Substitutions in a nanobody against a fish immunoglobulin V-set domain

The target was an immunoglobulin V-set domain-containing protein from a fish of the group Percomorphaceae. Its site consisted of a face of β-strands and the neighboring loops. All structures and binding effects described here were inferred by computation, and none was observed in an experiment.

Target sequence: SSFLCSSVFLFKITSQCSVTLGGSVSIQLMTNASGQQLWCKKKLTSGSINIFSLKKEKVTIQGPYRNRTEFFINNGTLKITKVERNDSGEYTVDVFDPNGILLRTMNVKLDVQGKCLEPSSLPVYSC

Starting nanobody: EVQLQASGGGFVQPGGSLRLSCAASGAISNTFQVGWFRQAPGKEREFVSAIKVDSSGGHYYADSVKGRFTISRDNSKNTVYLQMNSLRAEDTATYYCAWILRIGEFDIYLYWGQGTQVTVSS

Residues are numbered sequentially along each chain, not by an antibody scheme. At the start, binder Q33, F47, A50, K52 and Y60 surrounded target I101, on a loop running from N99 to L102. Binder F37 and F47 covered target L103, while in CDR3, I100 lay against target L102, and F106 and I108 against target W39. Each step altered the best design so far, called the parent, and was compared with it. Substitutions always name binder residues.

In step 1, A50M+E105F ranked far lower than the parent. A50, in CDR2, had sat against target I101, and E105, in CDR3, had grazed target W39. The variant had no reliable pose. Methionine may have crowded a space suited to alanine, but the two substitutions were not tested separately.

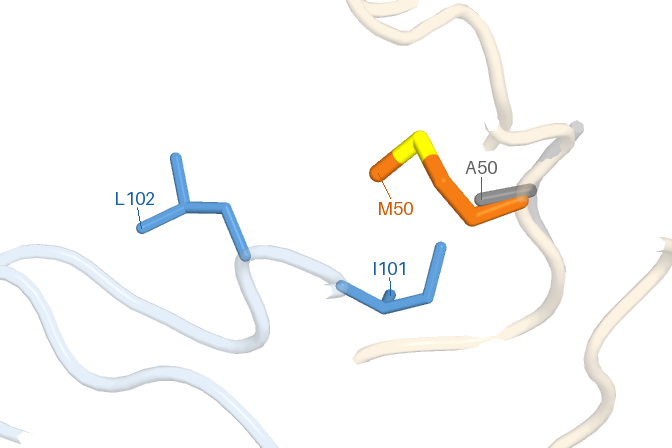
A50M overlaid on the parent pose near target I101 and L102, with the old side chain gray, the new one orange and target residues blue. Dashes in these pictures mark polar contacts in a single prediction; the text follows the consensus of the predictions, so the two can differ.

In step 2, L110Y ranked about level with the parent, which was retained. The CDR3 leucine had scarcely reached target T105. Tyrosine lay against target L102 and T105 and hydrogen-bonded to D94 and T105. Those added contacts do not explain the flat result, and they show that a fuller interface need not rank higher.

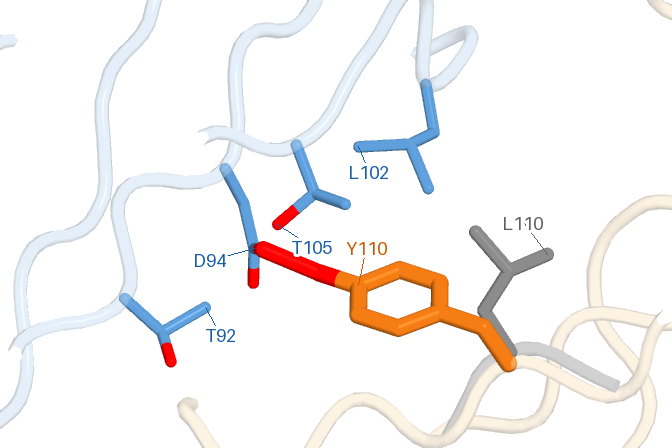
L110Y beside target T92, D94, L102 and T105.

Step 3, I100Y+D107T, was strongly disfavored by the calculation. Binder I100 had made a nonpolar contact with target L102, whereas D107 had only brushed target K41 and S48. No dependable complex emerged. A bulky ring at 100 or the loss of negative charge near target K41 could have been responsible.

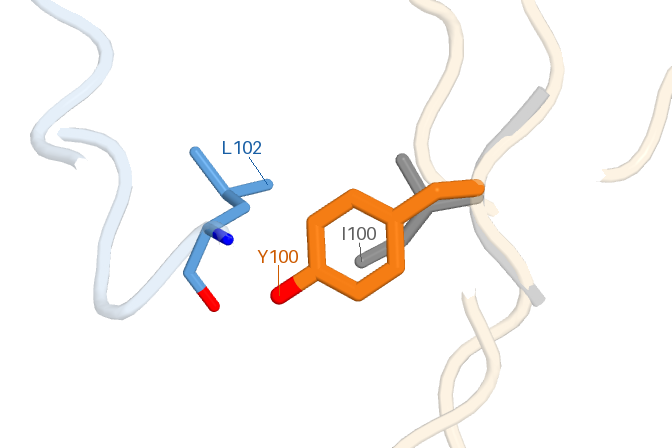
I100Y overlaid on the parent pose beside target L102.

Q33L+R102Y, in step 4, underperformed badly in silico. Q33, in CDR1, had rested on target I101 and L102 and hydrogen-bonded to the L102 backbone, while binder R102 lay at the fringe of target W39. The variant could not be placed with confidence. A leucine side chain cannot form that bond, though the tyrosine may also have mattered.

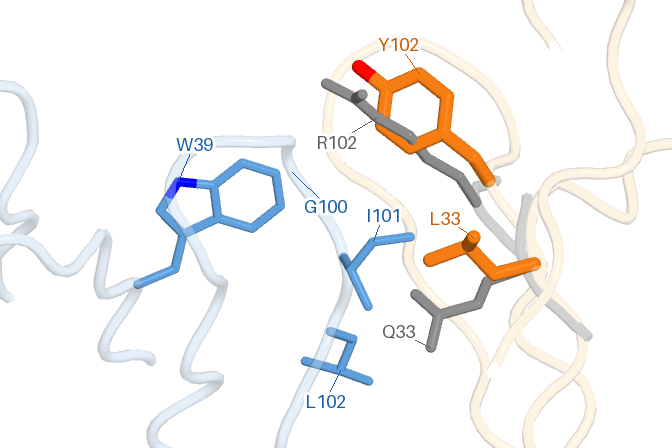
Q33L and R102Y overlaid on the parent pose, with target W39, G100, I101 and L102.

Step 5 introduced I100R+F106Q and ranked much worse. It replaced the nonpolar partners of target L102 and W39 with polar side chains, and the pose became uncertain. Burying polar groups without bonding partners is costly, which may have applied at either position. F106 had also hydrogen-bonded to target K41, but through backbone, which glutamine retains.

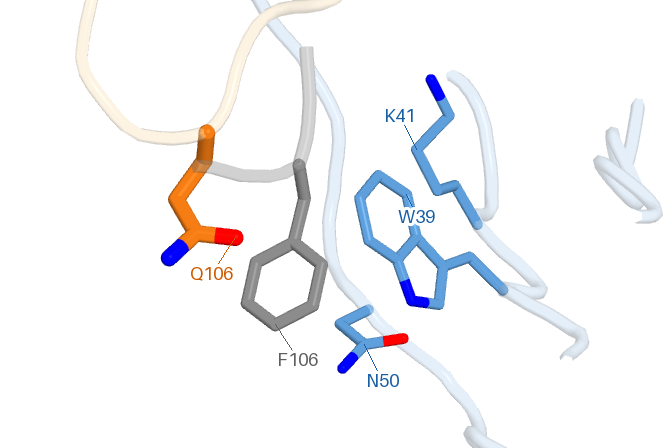
F106Q overlaid on the parent pose near target W39, K41 and N50.

K52I, alone in step 6, was predicted to impair binding severely. This CDR2 lysine had lain along target I101 and hydrogen-bonded to the backbone of N99, and without it no convincing pose was found. Isoleucine offers a nonpolar surface but is shorter, branched and unable to donate a side-chain hydrogen bond, so reach and a polar tip probably both counted.

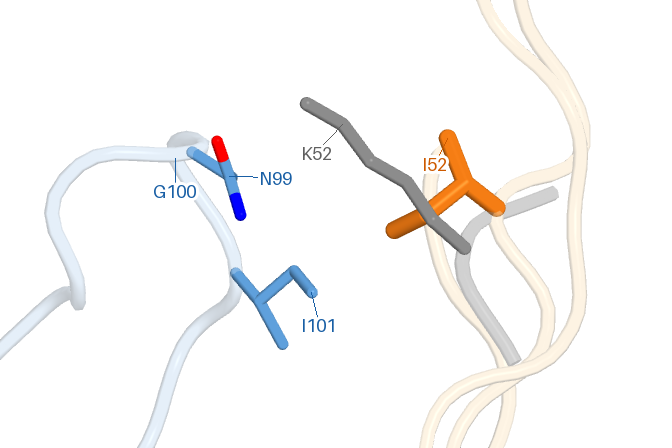
K52I beside target N99, G100 and I101.

In step 7, Q33N ranked far below the parent and gave no trustworthy pose. Asparagine keeps the amide of glutamine but is one methylene shorter. It may therefore have been unable to reach the backbone of target L102 while also covering I101. Even a conservative substitution can spoil a contact that depends on distance.

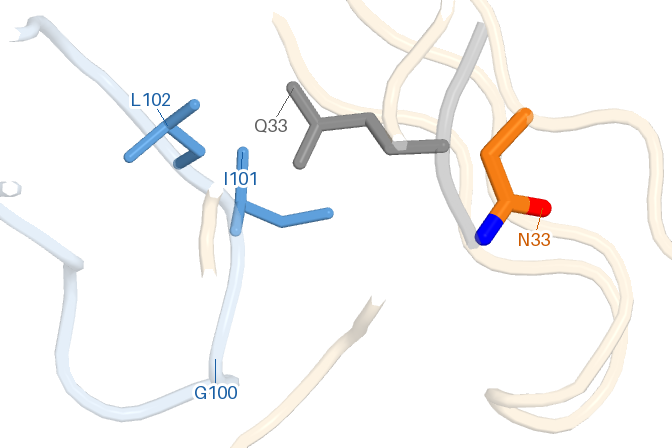
Q33N overlaid on the parent pose near target G100, I101 and L102.

The calculation heavily disfavored step 8, Q33V+F106Q. Valine removed the amide that had bonded to target L102, and glutamine removed the ring that had met target W39. The complex was poorly defined. Given step 7, shortening residue 33 might have been enough, so little could be concluded about position 106.

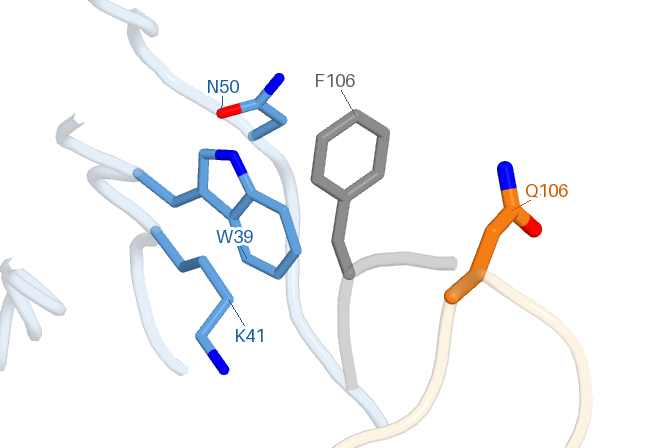
F106Q overlaid on the parent pose, with target W39, K41 and N50.

Step 9 tested I100A, which ranked much lower. Trimming isoleucine to a methyl group removed most of the surface that had met target L102, and the binder had no settled placement. This parent apparently relied on that side chain, for the contact itself or for the shape of CDR3.

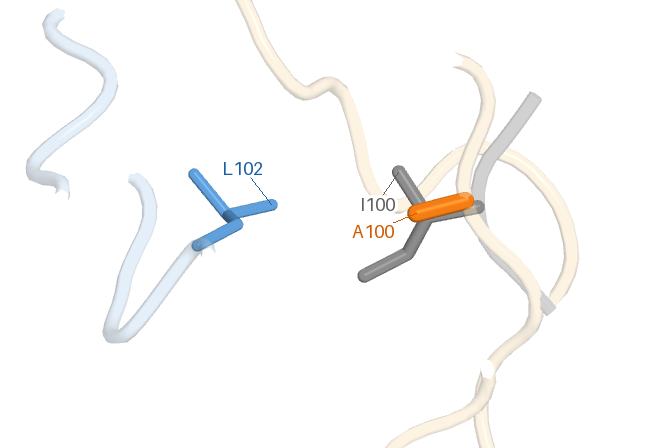
I100A overlaid on the parent pose next to target L102.

K52Q underperformed in silico in step 10, though less severely than K52I. Glutamine still lay against target I101, and binder I108 gained a contact with target F96, but the bond to the N99 backbone disappeared. An unbranched polar side chain seemed to be a partial replacement, lacking the length and charge of lysine.

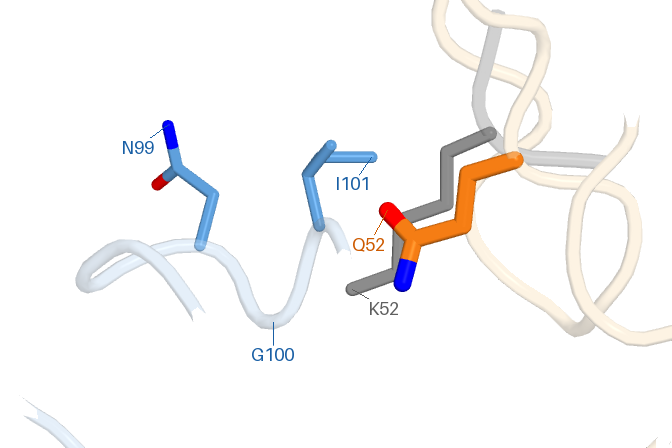
K52Q beside target N99, G100 and I101.

In step 11, I100Y by itself was predicted to impair binding greatly. The contact with target L102 gave way to an unreliable pose, so tyrosine alone could account for step 3. With both larger and smaller side chains disfavored, this parent appeared to need a close aliphatic fit at 100.

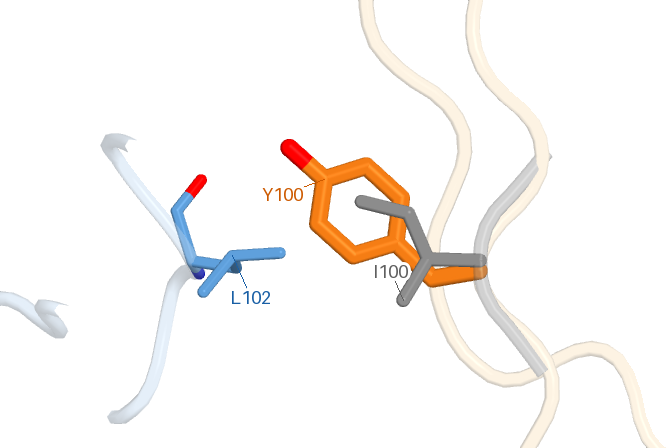
I100Y overlaid on the parent pose, with target L102.

Step 12, K52H+L110A, ranked worse. It removed the lysine that had bonded to target N99 and the leucine that had skimmed target T105, leaving no credible pose. The earlier results at 52 made the shorter, stiffer histidine the likelier cause, although it was not isolated.

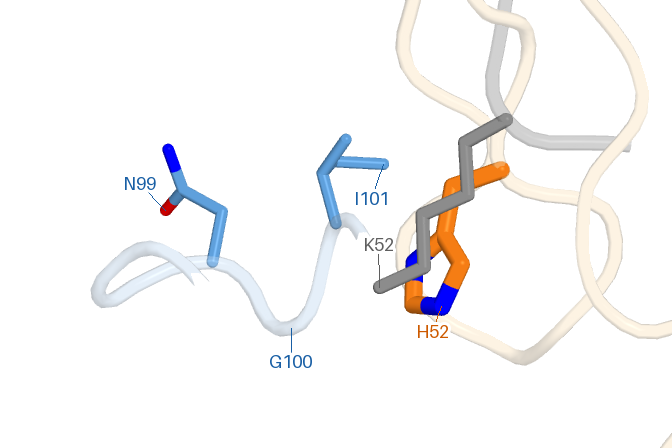
K52H near target N99, G100 and I101.

In step 13, F106Y+L110Q outperformed the parent in silico and replaced it. Y106 preserved the ring contact with target W39 and the backbone bond to K41. Q110 went beyond the marginal contact of leucine, lying against target L102 and hydrogen-bonding to T105. An amide suits a threonine hydroxyl, but tyrosine had made similar contacts in step 2 without benefit, so the gain belongs to the pair of substitutions.

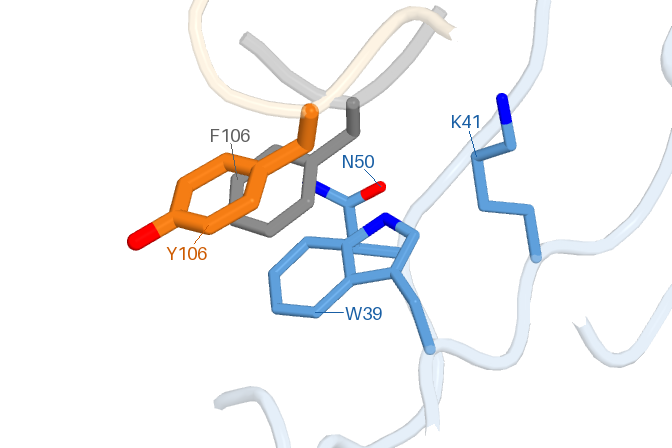
F106Y beside target W39, K41 and N50.

With I100A+Y106W, step 14 ranked about the same as the new parent and was not carried forward. A100 lost steady contact with the target, while W106 gave up the K41 bond and spread over target Q37, L38, W39, S53, L54, K55 and F96. The pose shifted. Binder Q33 left target L102 and bonded to the G100 backbone, binder F37 and I108 gained target L102 and F96 respectively, and binder E44 lost target F11. The broad indole contact may have offset the alanine that had been so costly in step 9.

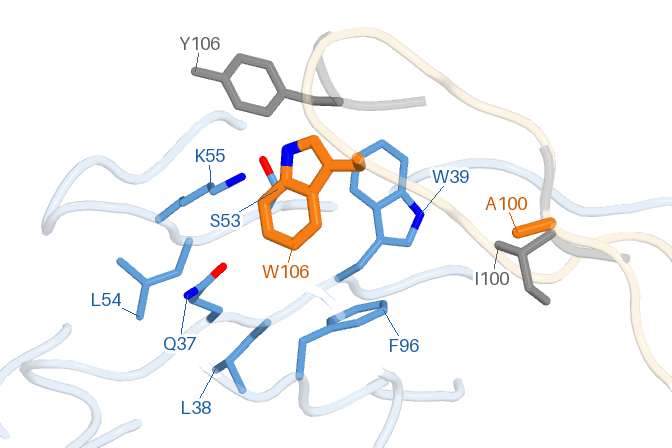
Y106W and I100A with the parent overlaid on the new pose, near target W39, S53, K55 and F96.

I108L, in step 15, was predicted to improve binding and became the parent. In the preceding parent, I108 had contacted target L102. Leucine kept that contact and also reached target W39 and F96. The two amino acids are isomers, so the gain probably came from shape: branching farther from the backbone seemed to fit this hydrophobic patch better.

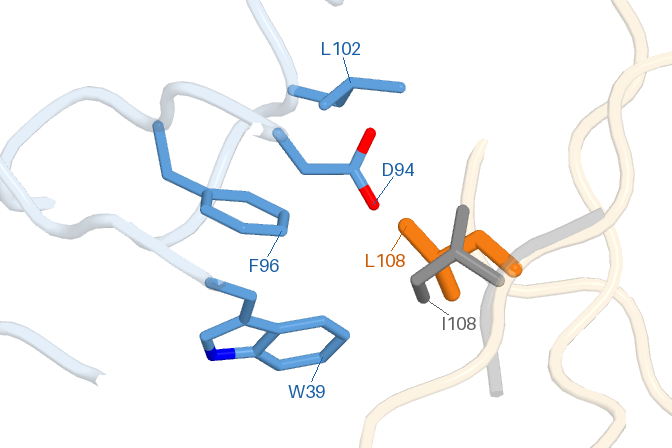
I108L among target W39, D94, F96 and L102.

Step 16, D107A+L108K, ranked far worse. D107 had hydrogen-bonded to target S48 in this parent, whereas alanine merely grazed target W39. K108 still met target W39 and F96 but lost L102. Either the missing bond or a charge on a hydrophobic patch could explain the drop.

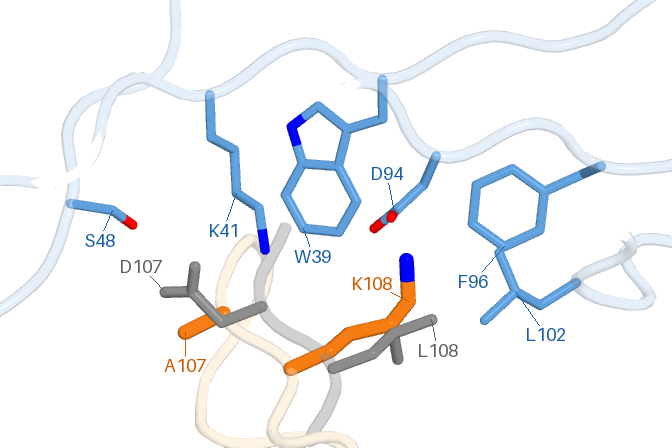
L108K and D107A near target W39, K41, S48, F96 and L102.

L108I+Q110E, in step 17, was sharply disfavored by the calculation. I108 touched target W39 and D94 but lost F96 and L102, and binder R102 came to rest on target W39. E110 kept the contacts of glutamine with target L102 and T105 but put a negative charge near D94. Repulsion plausibly added to the cost of reversing step 15.

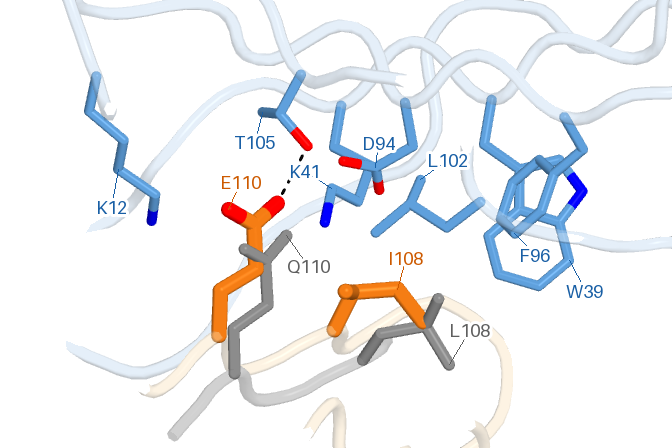
L108I and Q110E near target W39, D94, F96, L102 and T105.

The best design was the one from step 15, carrying F106Y+I108L+L110Q. It ranked far higher than the start, and its interface was predicted with moderate confidence.

Final nanobody: EVQLQASGGGFVQPGGSLRLSCAASGAISNTFQVGWFRQAPGKEREFVSAIKVDSSGGHYYADSVKGRFTISRDNSKNTVYLQMNSLRAEDTATYYCAWILRIGEYDLYQYWGQGTQVTVSS

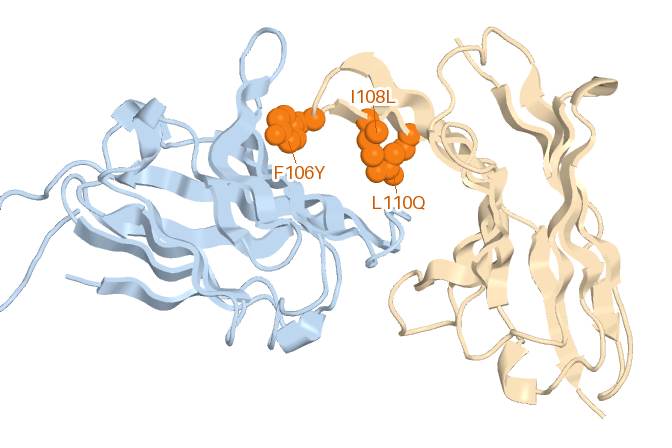
The final complex, with the target pale blue, the binder pale orange and the side chains that differ from the start as orange spheres.

On the target loop from N99 to L102, the predictions favored keeping binder Q33 for its bond to the L102 backbone and a medium aliphatic side chain at 100. Lysine was preferred at 52, although in the final model it lay against target G100 and I101 without its original bond to N99. Binder F37, F47, A50 and Y60 completed the cover of this loop and target L103.

Around target W39, F96 and L102, the predictions favored an aromatic residue at binder position 106 and leucine at 108, flanked by D107 bonding to target S48 and a neutral amide at 110 bonding to target T105. They argued against shortening residue 33, replacing K52, or resizing residue 100 on its own. Less certainly, because these changes came only in pairs, they also disfavored bulk at 50, glutamine at 106, a charge at 108 and an acid near target D94.